Editing a minibinder against a bacterial VOC domain-containing protein

The target was a bacterial VOC domain-containing protein.

Target sequence: MKNHLSLYVSNLVASADFYTRFLGVEPVKIKADYAKFELLDSGLVLSLVQNPERVNAGFGHVGFVVESADAVQAWQTQAEQRGVQIALIEQQTRCCYALQDKFWVHDPDGVQWEVYAFHEDSEWNDPEFSSQVVKEQAHAVCCSQ

Starting minibinder: HPRIRRLARRLRRLRRILQRLLDEGAPPRLQSRYADAAAVVAYHNFTAITRAGPEAASPSEHRANRRGLRRLARYLREAAERRRRSGEDPNQ

All structures and binding effects described here were computational predictions, not measurements.

The first design changed D to S at position 36 and F to Y at position 46, both in the binder's second helix, and was predicted to weaken binding. D36 had rested against target K31 and hydrogen-bonded to the backbone of target A32, while F46 had covered target V13, A14 and D17. The variant could not be placed reliably, leaving the cause unclear, and the starting design remained the current lead.

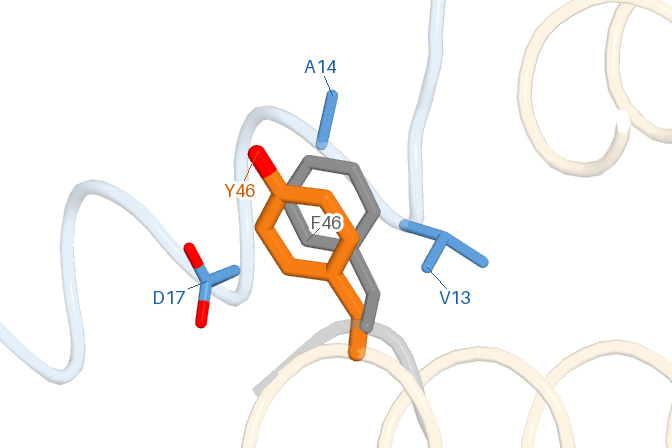
F to Y at position 46 near target V13, A14 and D17, with the old side chain gray, the new one orange and target residues blue. Only one of the repeated predictions is pictured each time, with dashes for its possible hydrogen bonds; the description keeps to bonds found in a majority of the models.

Changing A to T at position 39 and L to D at position 69 was predicted to strengthen binding greatly. A39 had only grazed the target, whereas the larger, branched threonine settled against target I30, K31 and A32, plausibly filling spare room. In the third helix, L69 had contacted target V13, but D69 merely brushed target N11. Binder L76 also gained contact with target D33, while binder A42 and R77 lost their hold on target V13 and P52, respectively. This design became the current lead.

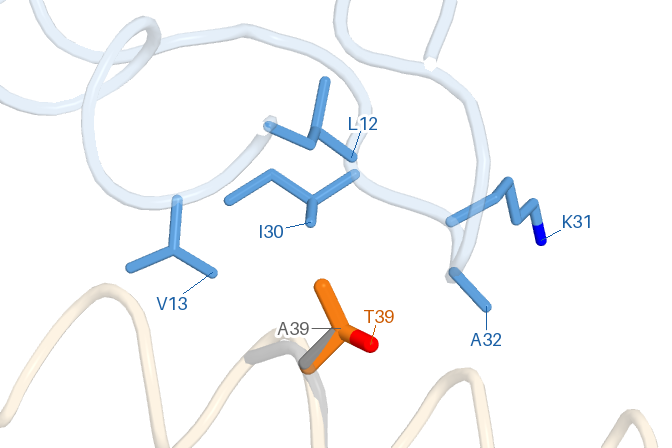
A to T at position 39, with target L12, V13, I30, K31 and A32.

Three edits, F to V at position 46, L to A at position 76 and R to A at position 85, left predicted binding about the same. V46 kept target V13 and D17 but lost A14, A76 still met target A32, D33 and Q50, and position 85 made no steady contact either way. Smaller side chains seemed tolerable, although a new salt bridge from binder R83 to target D33 may have offset a loss. The edits were not kept.

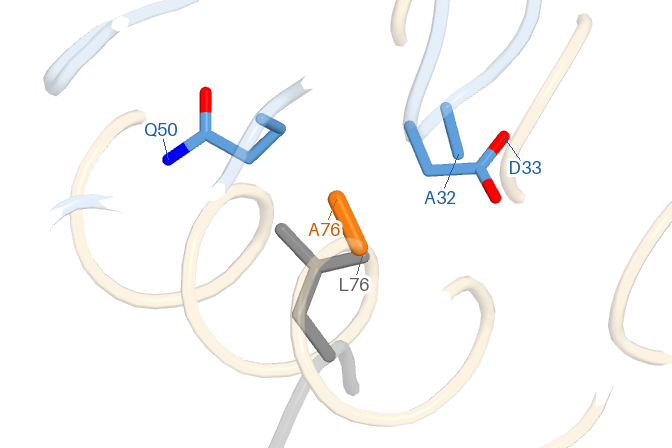
L to A at position 76, with target A32, D33 and Q50.

The next design combined D to W at position 36, H to R at position 44 and L to I at position 72, and was predicted to impair binding severely. Binder H44 and L72 had only skimmed target E26 and A32, respectively. With no trustworthy placement the cause was uncertain, but tryptophan probably made a poor substitute for a small acid beside the positively charged target K31.

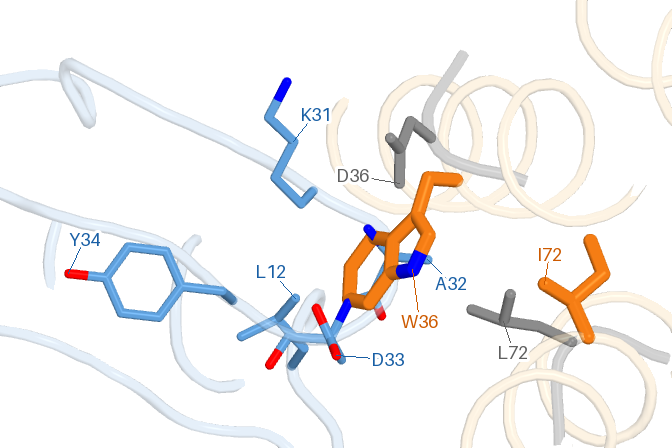
D to W at position 36 and L to I at position 72, laid onto the earlier design's pose, with target K31, A32 and D33.

Y to L at position 43 with L to K at position 76 was predicted to weaken binding sharply. Y43 had spanned target A16, P27 and I30 and hydrogen-bonded to target T20. Leucine, shorter and without a hydroxyl, met target V13, A16 and D17 instead. K76 added hydrogen bonds to target Q50 and the A32 backbone, so losing the tyrosine was the likelier problem, though the edits were not separated.

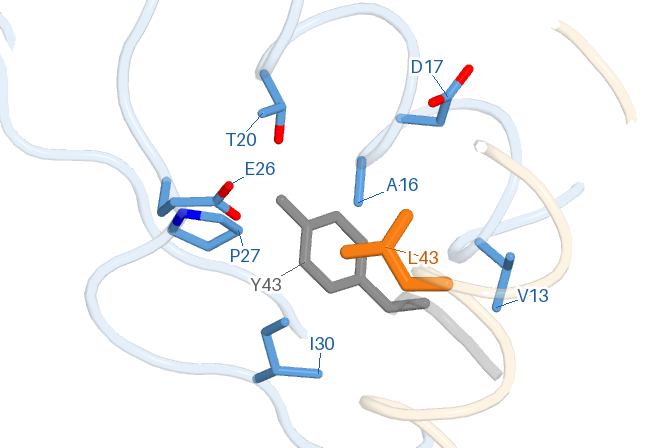
Y to L at position 43, with target V13, A16, D17, T20, P27 and I30.

A large predicted loss of binding followed from A to W at position 42, H to T at position 44 and T to H at position 50. Binder A42 had lain just within reach of target V13, H44 had skimmed target E26, and T50 had hydrogen-bonded to target D17. Crowding by tryptophan or loss of that bond could have mattered, but the variant's position on the target was too uncertain to tell.

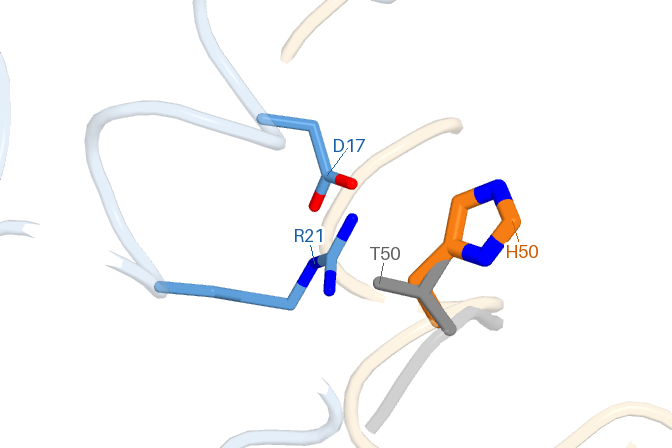
T to H at position 50, laid onto the earlier design's pose, with target D17 and R21.

On its own, H to Y at position 44 was predicted to impair binding. Tyrosine turned a faint contact with target E26 into a hydrogen bond, and binder A42 moved against target V13. These gains did not explain the result, a reminder that an extra hydrogen bond need not improve an interface.

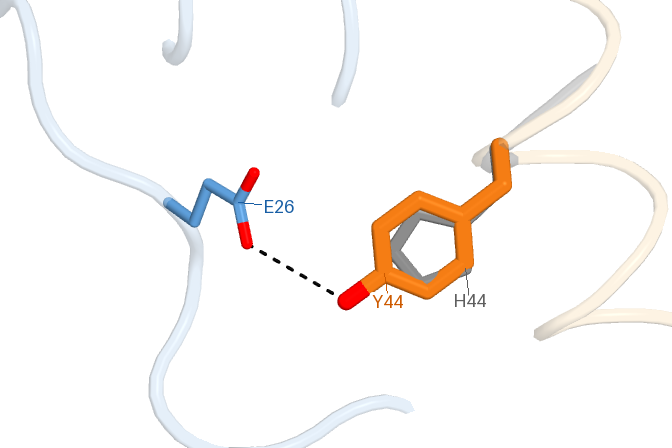
H to Y at position 44, with target E26.

Pairing T to E at position 39 with F to N at position 46 was predicted to weaken binding greatly. No reliable complex emerged. Glutamate may have been too long and charged for the space by target I30, K31 and A32, and asparagine may have covered target V13 poorly.

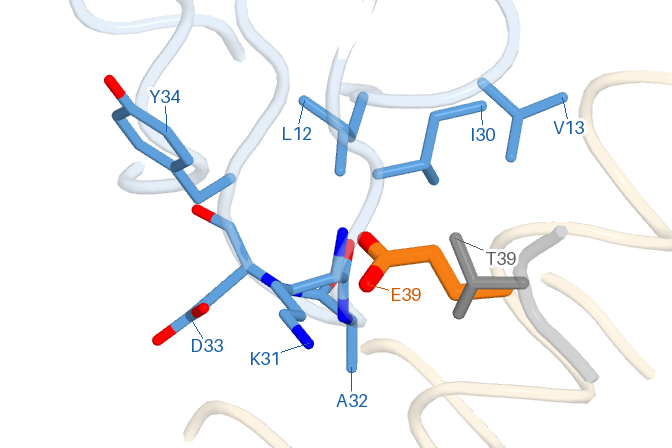
T to E at position 39, laid onto the earlier design's pose, with target I30, K31, A32 and neighboring residues.

A design with A to K at position 35 and L to N at position 76 was predicted to weaken binding. Like the alanine before it, K35 scarcely reached target A32. N76 only brushed target A32 and Q50, giving up leucine's closer fit against those residues and D33. Either edit could have been responsible.

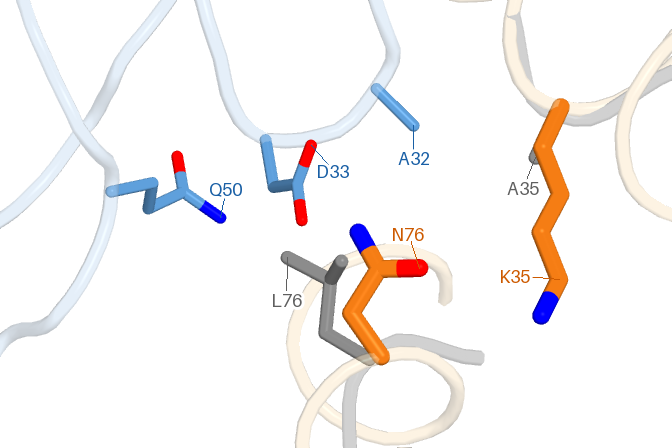
L to N at position 76 and A to K at position 35, with target A32, D33 and Q50.

The small edit A to V at position 42 was predicted to impair binding severely. Valine pressed more closely against target V13, while binder T50 lost its close packing with target D17. Perhaps the added bulk nudged the helix out of place, though the contacts hardly accounted for so large an effect.

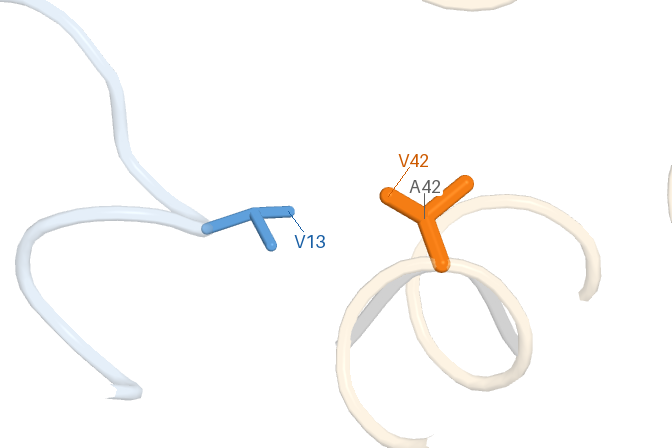
A to V at position 42, with target V13.

Y to R at position 43 was predicted to weaken binding drastically, and the variant could not be positioned with confidence. A flexible, charged arginine presumably could not replace a flat ring against the nonpolar target A16, P27 and I30. Together with the leucine variant, this suggested that the site depended on tyrosine's shape and its hydroxyl bond to target T20.

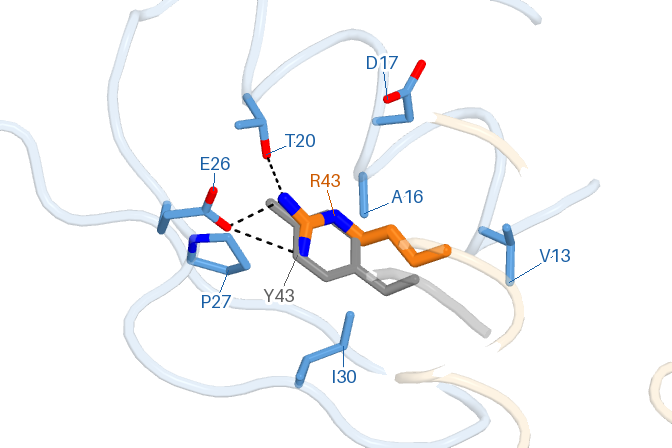
Y to R at position 43, laid onto the earlier design's pose, with target A16, T20, P27, I30 and neighboring residues.

S to E at position 32 of the binder was predicted to improve binding. Neither side chain made steady contact with the target, so the contacts offered no explanation. Glutamate may have stabilized the second helix or favorably shifted the charge of this arginine-rich binder. The design became the current lead.

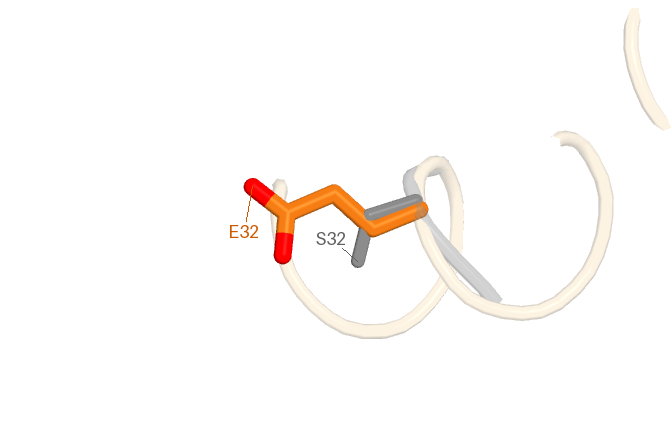
S to E at binder position 32, with no target residue close enough to be drawn.

Together, A to H at position 35, D to S at position 36 and D to N at position 69 were predicted to impair binding greatly. Binder A35 and D69 had made only light contact with target A32 and N11, respectively, whereas D36 had engaged target K31 and the A32 backbone. No dependable placement was found, as in the earlier designs that replaced D36, which cast suspicion on that edit without isolating it.

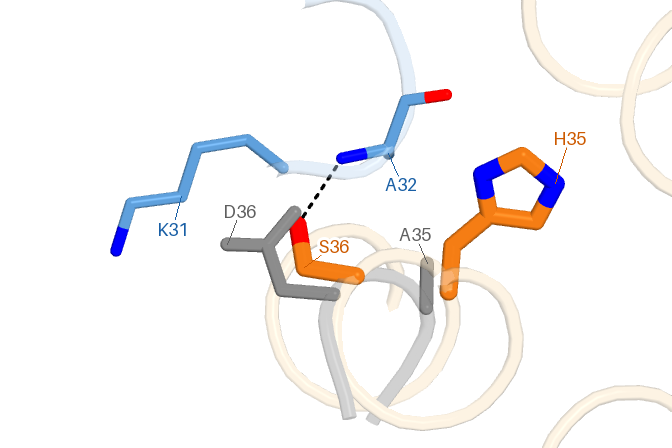
D to S at position 36 and A to H at position 35, with target K31 and A32.

Made alone, A to K at position 35 was predicted to weaken binding sharply. Both residues only grazed target A32, so the contacts did not show why. Added bulk or positive charge near target K31 was one possibility. The result suggested that this lysine had also hurt when paired with N76.

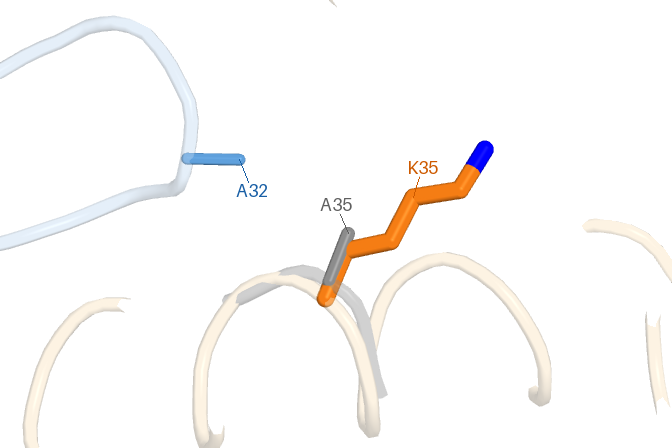
A to K at position 35, with target A32.

F to Y at position 46, this time by itself, was predicted to leave binding essentially unchanged and was not kept. Tyrosine covered target V13, A14 and D17 just as phenylalanine had. This pointed to the serine at position 36 as the trouble in the first design, although the surrounding sequence had since changed.

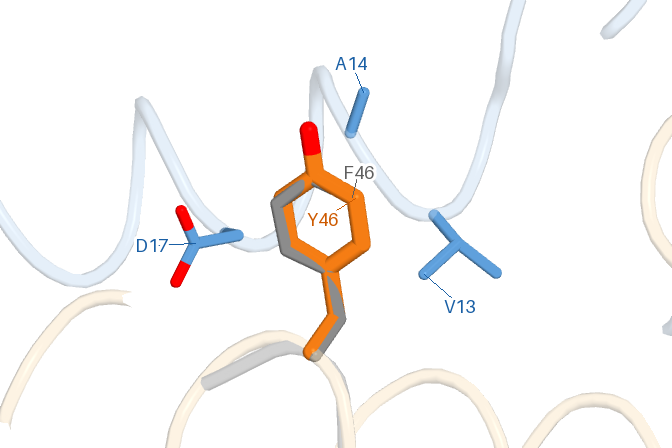
F to Y at position 46, with target V13, A14 and D17.

Reversing an earlier edit, T to A at position 39 was predicted to weaken binding. Close contacts with target I30, K31 and A32 faded to glancing ones. This isolated a benefit of threonine, probably from filling that space, without showing that it explained the whole of the earlier gain.

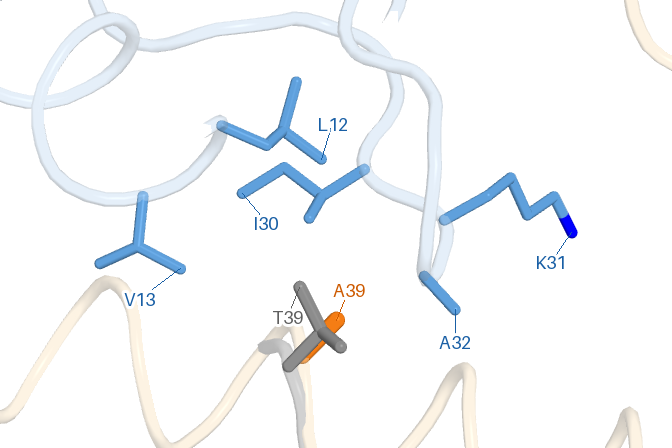
T to A at position 39, with target V13, I30, K31 and A32.

T to Y at position 50 was predicted to impair binding. Threonine had hydrogen-bonded to target D17 and rested against D17 and R21. Tyrosine kept R21 and reached the backbone of target G83 with a hydrogen bond, but left D17 behind. The short side chain's bond to D17 was apparently worth more.

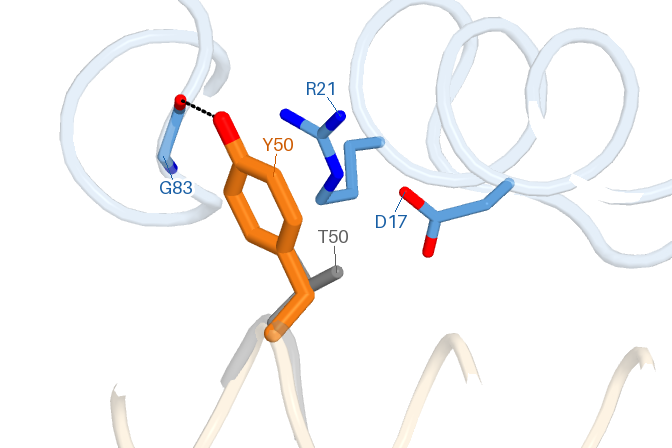
T to Y at position 50, with target D17, R21 and G83.

The combination of F to R at position 46, R to L at position 71 and L to N at position 76 was predicted to strengthen binding. R46 preserved contact with target V13, A14 and D17 and added a salt bridge to D17, a natural fit for a long carbon chain with a positive tip. N76 now hydrogen-bonded to the target A32 backbone and lay against D33 and Q50, while position 71 made no steady contact. Binder A42 and Y43 drew closer to target V13 and T20, respectively, although at target D17, binder T47 traded a hydrogen bond for packing and T50 packed less closely. No single edit could be credited, and all three entered the current lead.

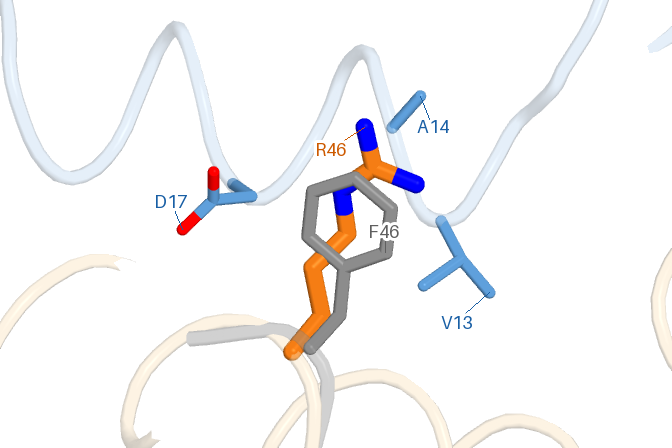
F to R at position 46, with target V13, A14 and D17.

Changing E to H at position 32, A to Y at position 35 and D to E at position 36 was predicted to weaken binding greatly. All three new residues touched target A32, and Y35 hydrogen-bonded to target Q50. However, E36 kept aspartate's backbone hydrogen bond without the salt bridge to target K31 that D36 had by then formed. Binder T39 also lost target K31, and binder D69 lost a hydrogen bond to target N11. The larger side chains may have displaced better contacts, and the edits were dropped.

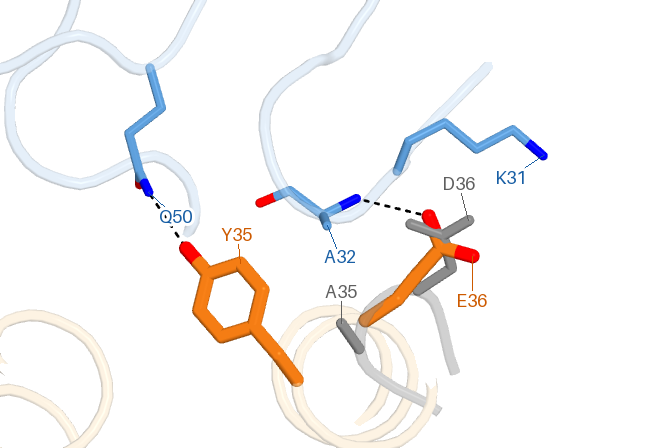
D to E at position 36 and A to Y at position 35, with target K31, A32 and Q50.

The best design overall carried E32, T39, R46, D69, L71 and N76. It was predicted to bind far more strongly than the starting design, with a confidently modelled interface.

Final minibinder: HPRIRRLARRLRRLRRILQRLLDEGAPPRLQERYADAATVVAYHNRTAITRAGPEAASPSEHRANRRGDRLLARYNREAAERRRRSGEDPNQ

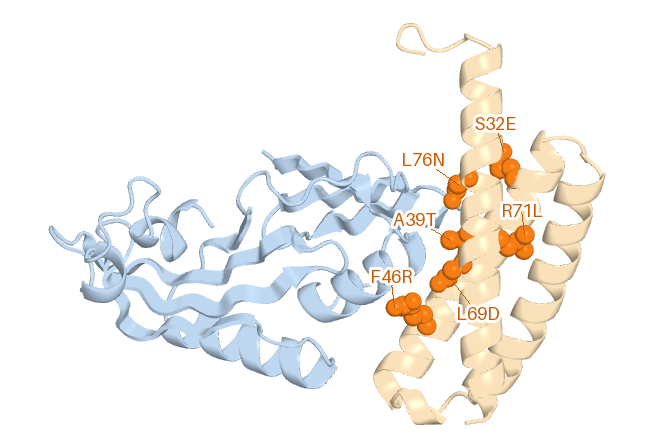
The whole final complex, with the target pale blue, the binder pale orange and side chains that differ from the start as orange spheres.

The predictions favored a binder whose second helix bridged the target's V13-to-R21 helix and its I30-to-A32 stretch. The best-supported choices were tyrosine at position 43, covering target A16, P27 and I30 and bonding to T20; a compact threonine at 39 against target I30, K31 and A32; and a short hydroxyl side chain at 50 for target D17. Aspartate at 36, pairing with target K31 and the A32 backbone, also appeared important, though it was never edited alone. Binder V40 supplied further nonpolar contact with target I30.

Position 46 was more permissive, accepting aromatic rings or, alongside other edits, valine or arginine over target V13 and D17. The third helix added polar support, with binder D69 meeting target N11, N76 the target A32 backbone and R83 target D33, though their separate contributions were unresolved. Glutamate was favored at binder position 32 despite making no steady contact.

The predictions argued against enlarging the alanines at 35 and 42, replacing D36 or Y43, shrinking T39, or putting tyrosine at 44 or 50. Added bulk and new hydrogen bonds were no guarantee of better predicted binding, especially when established contacts were lost.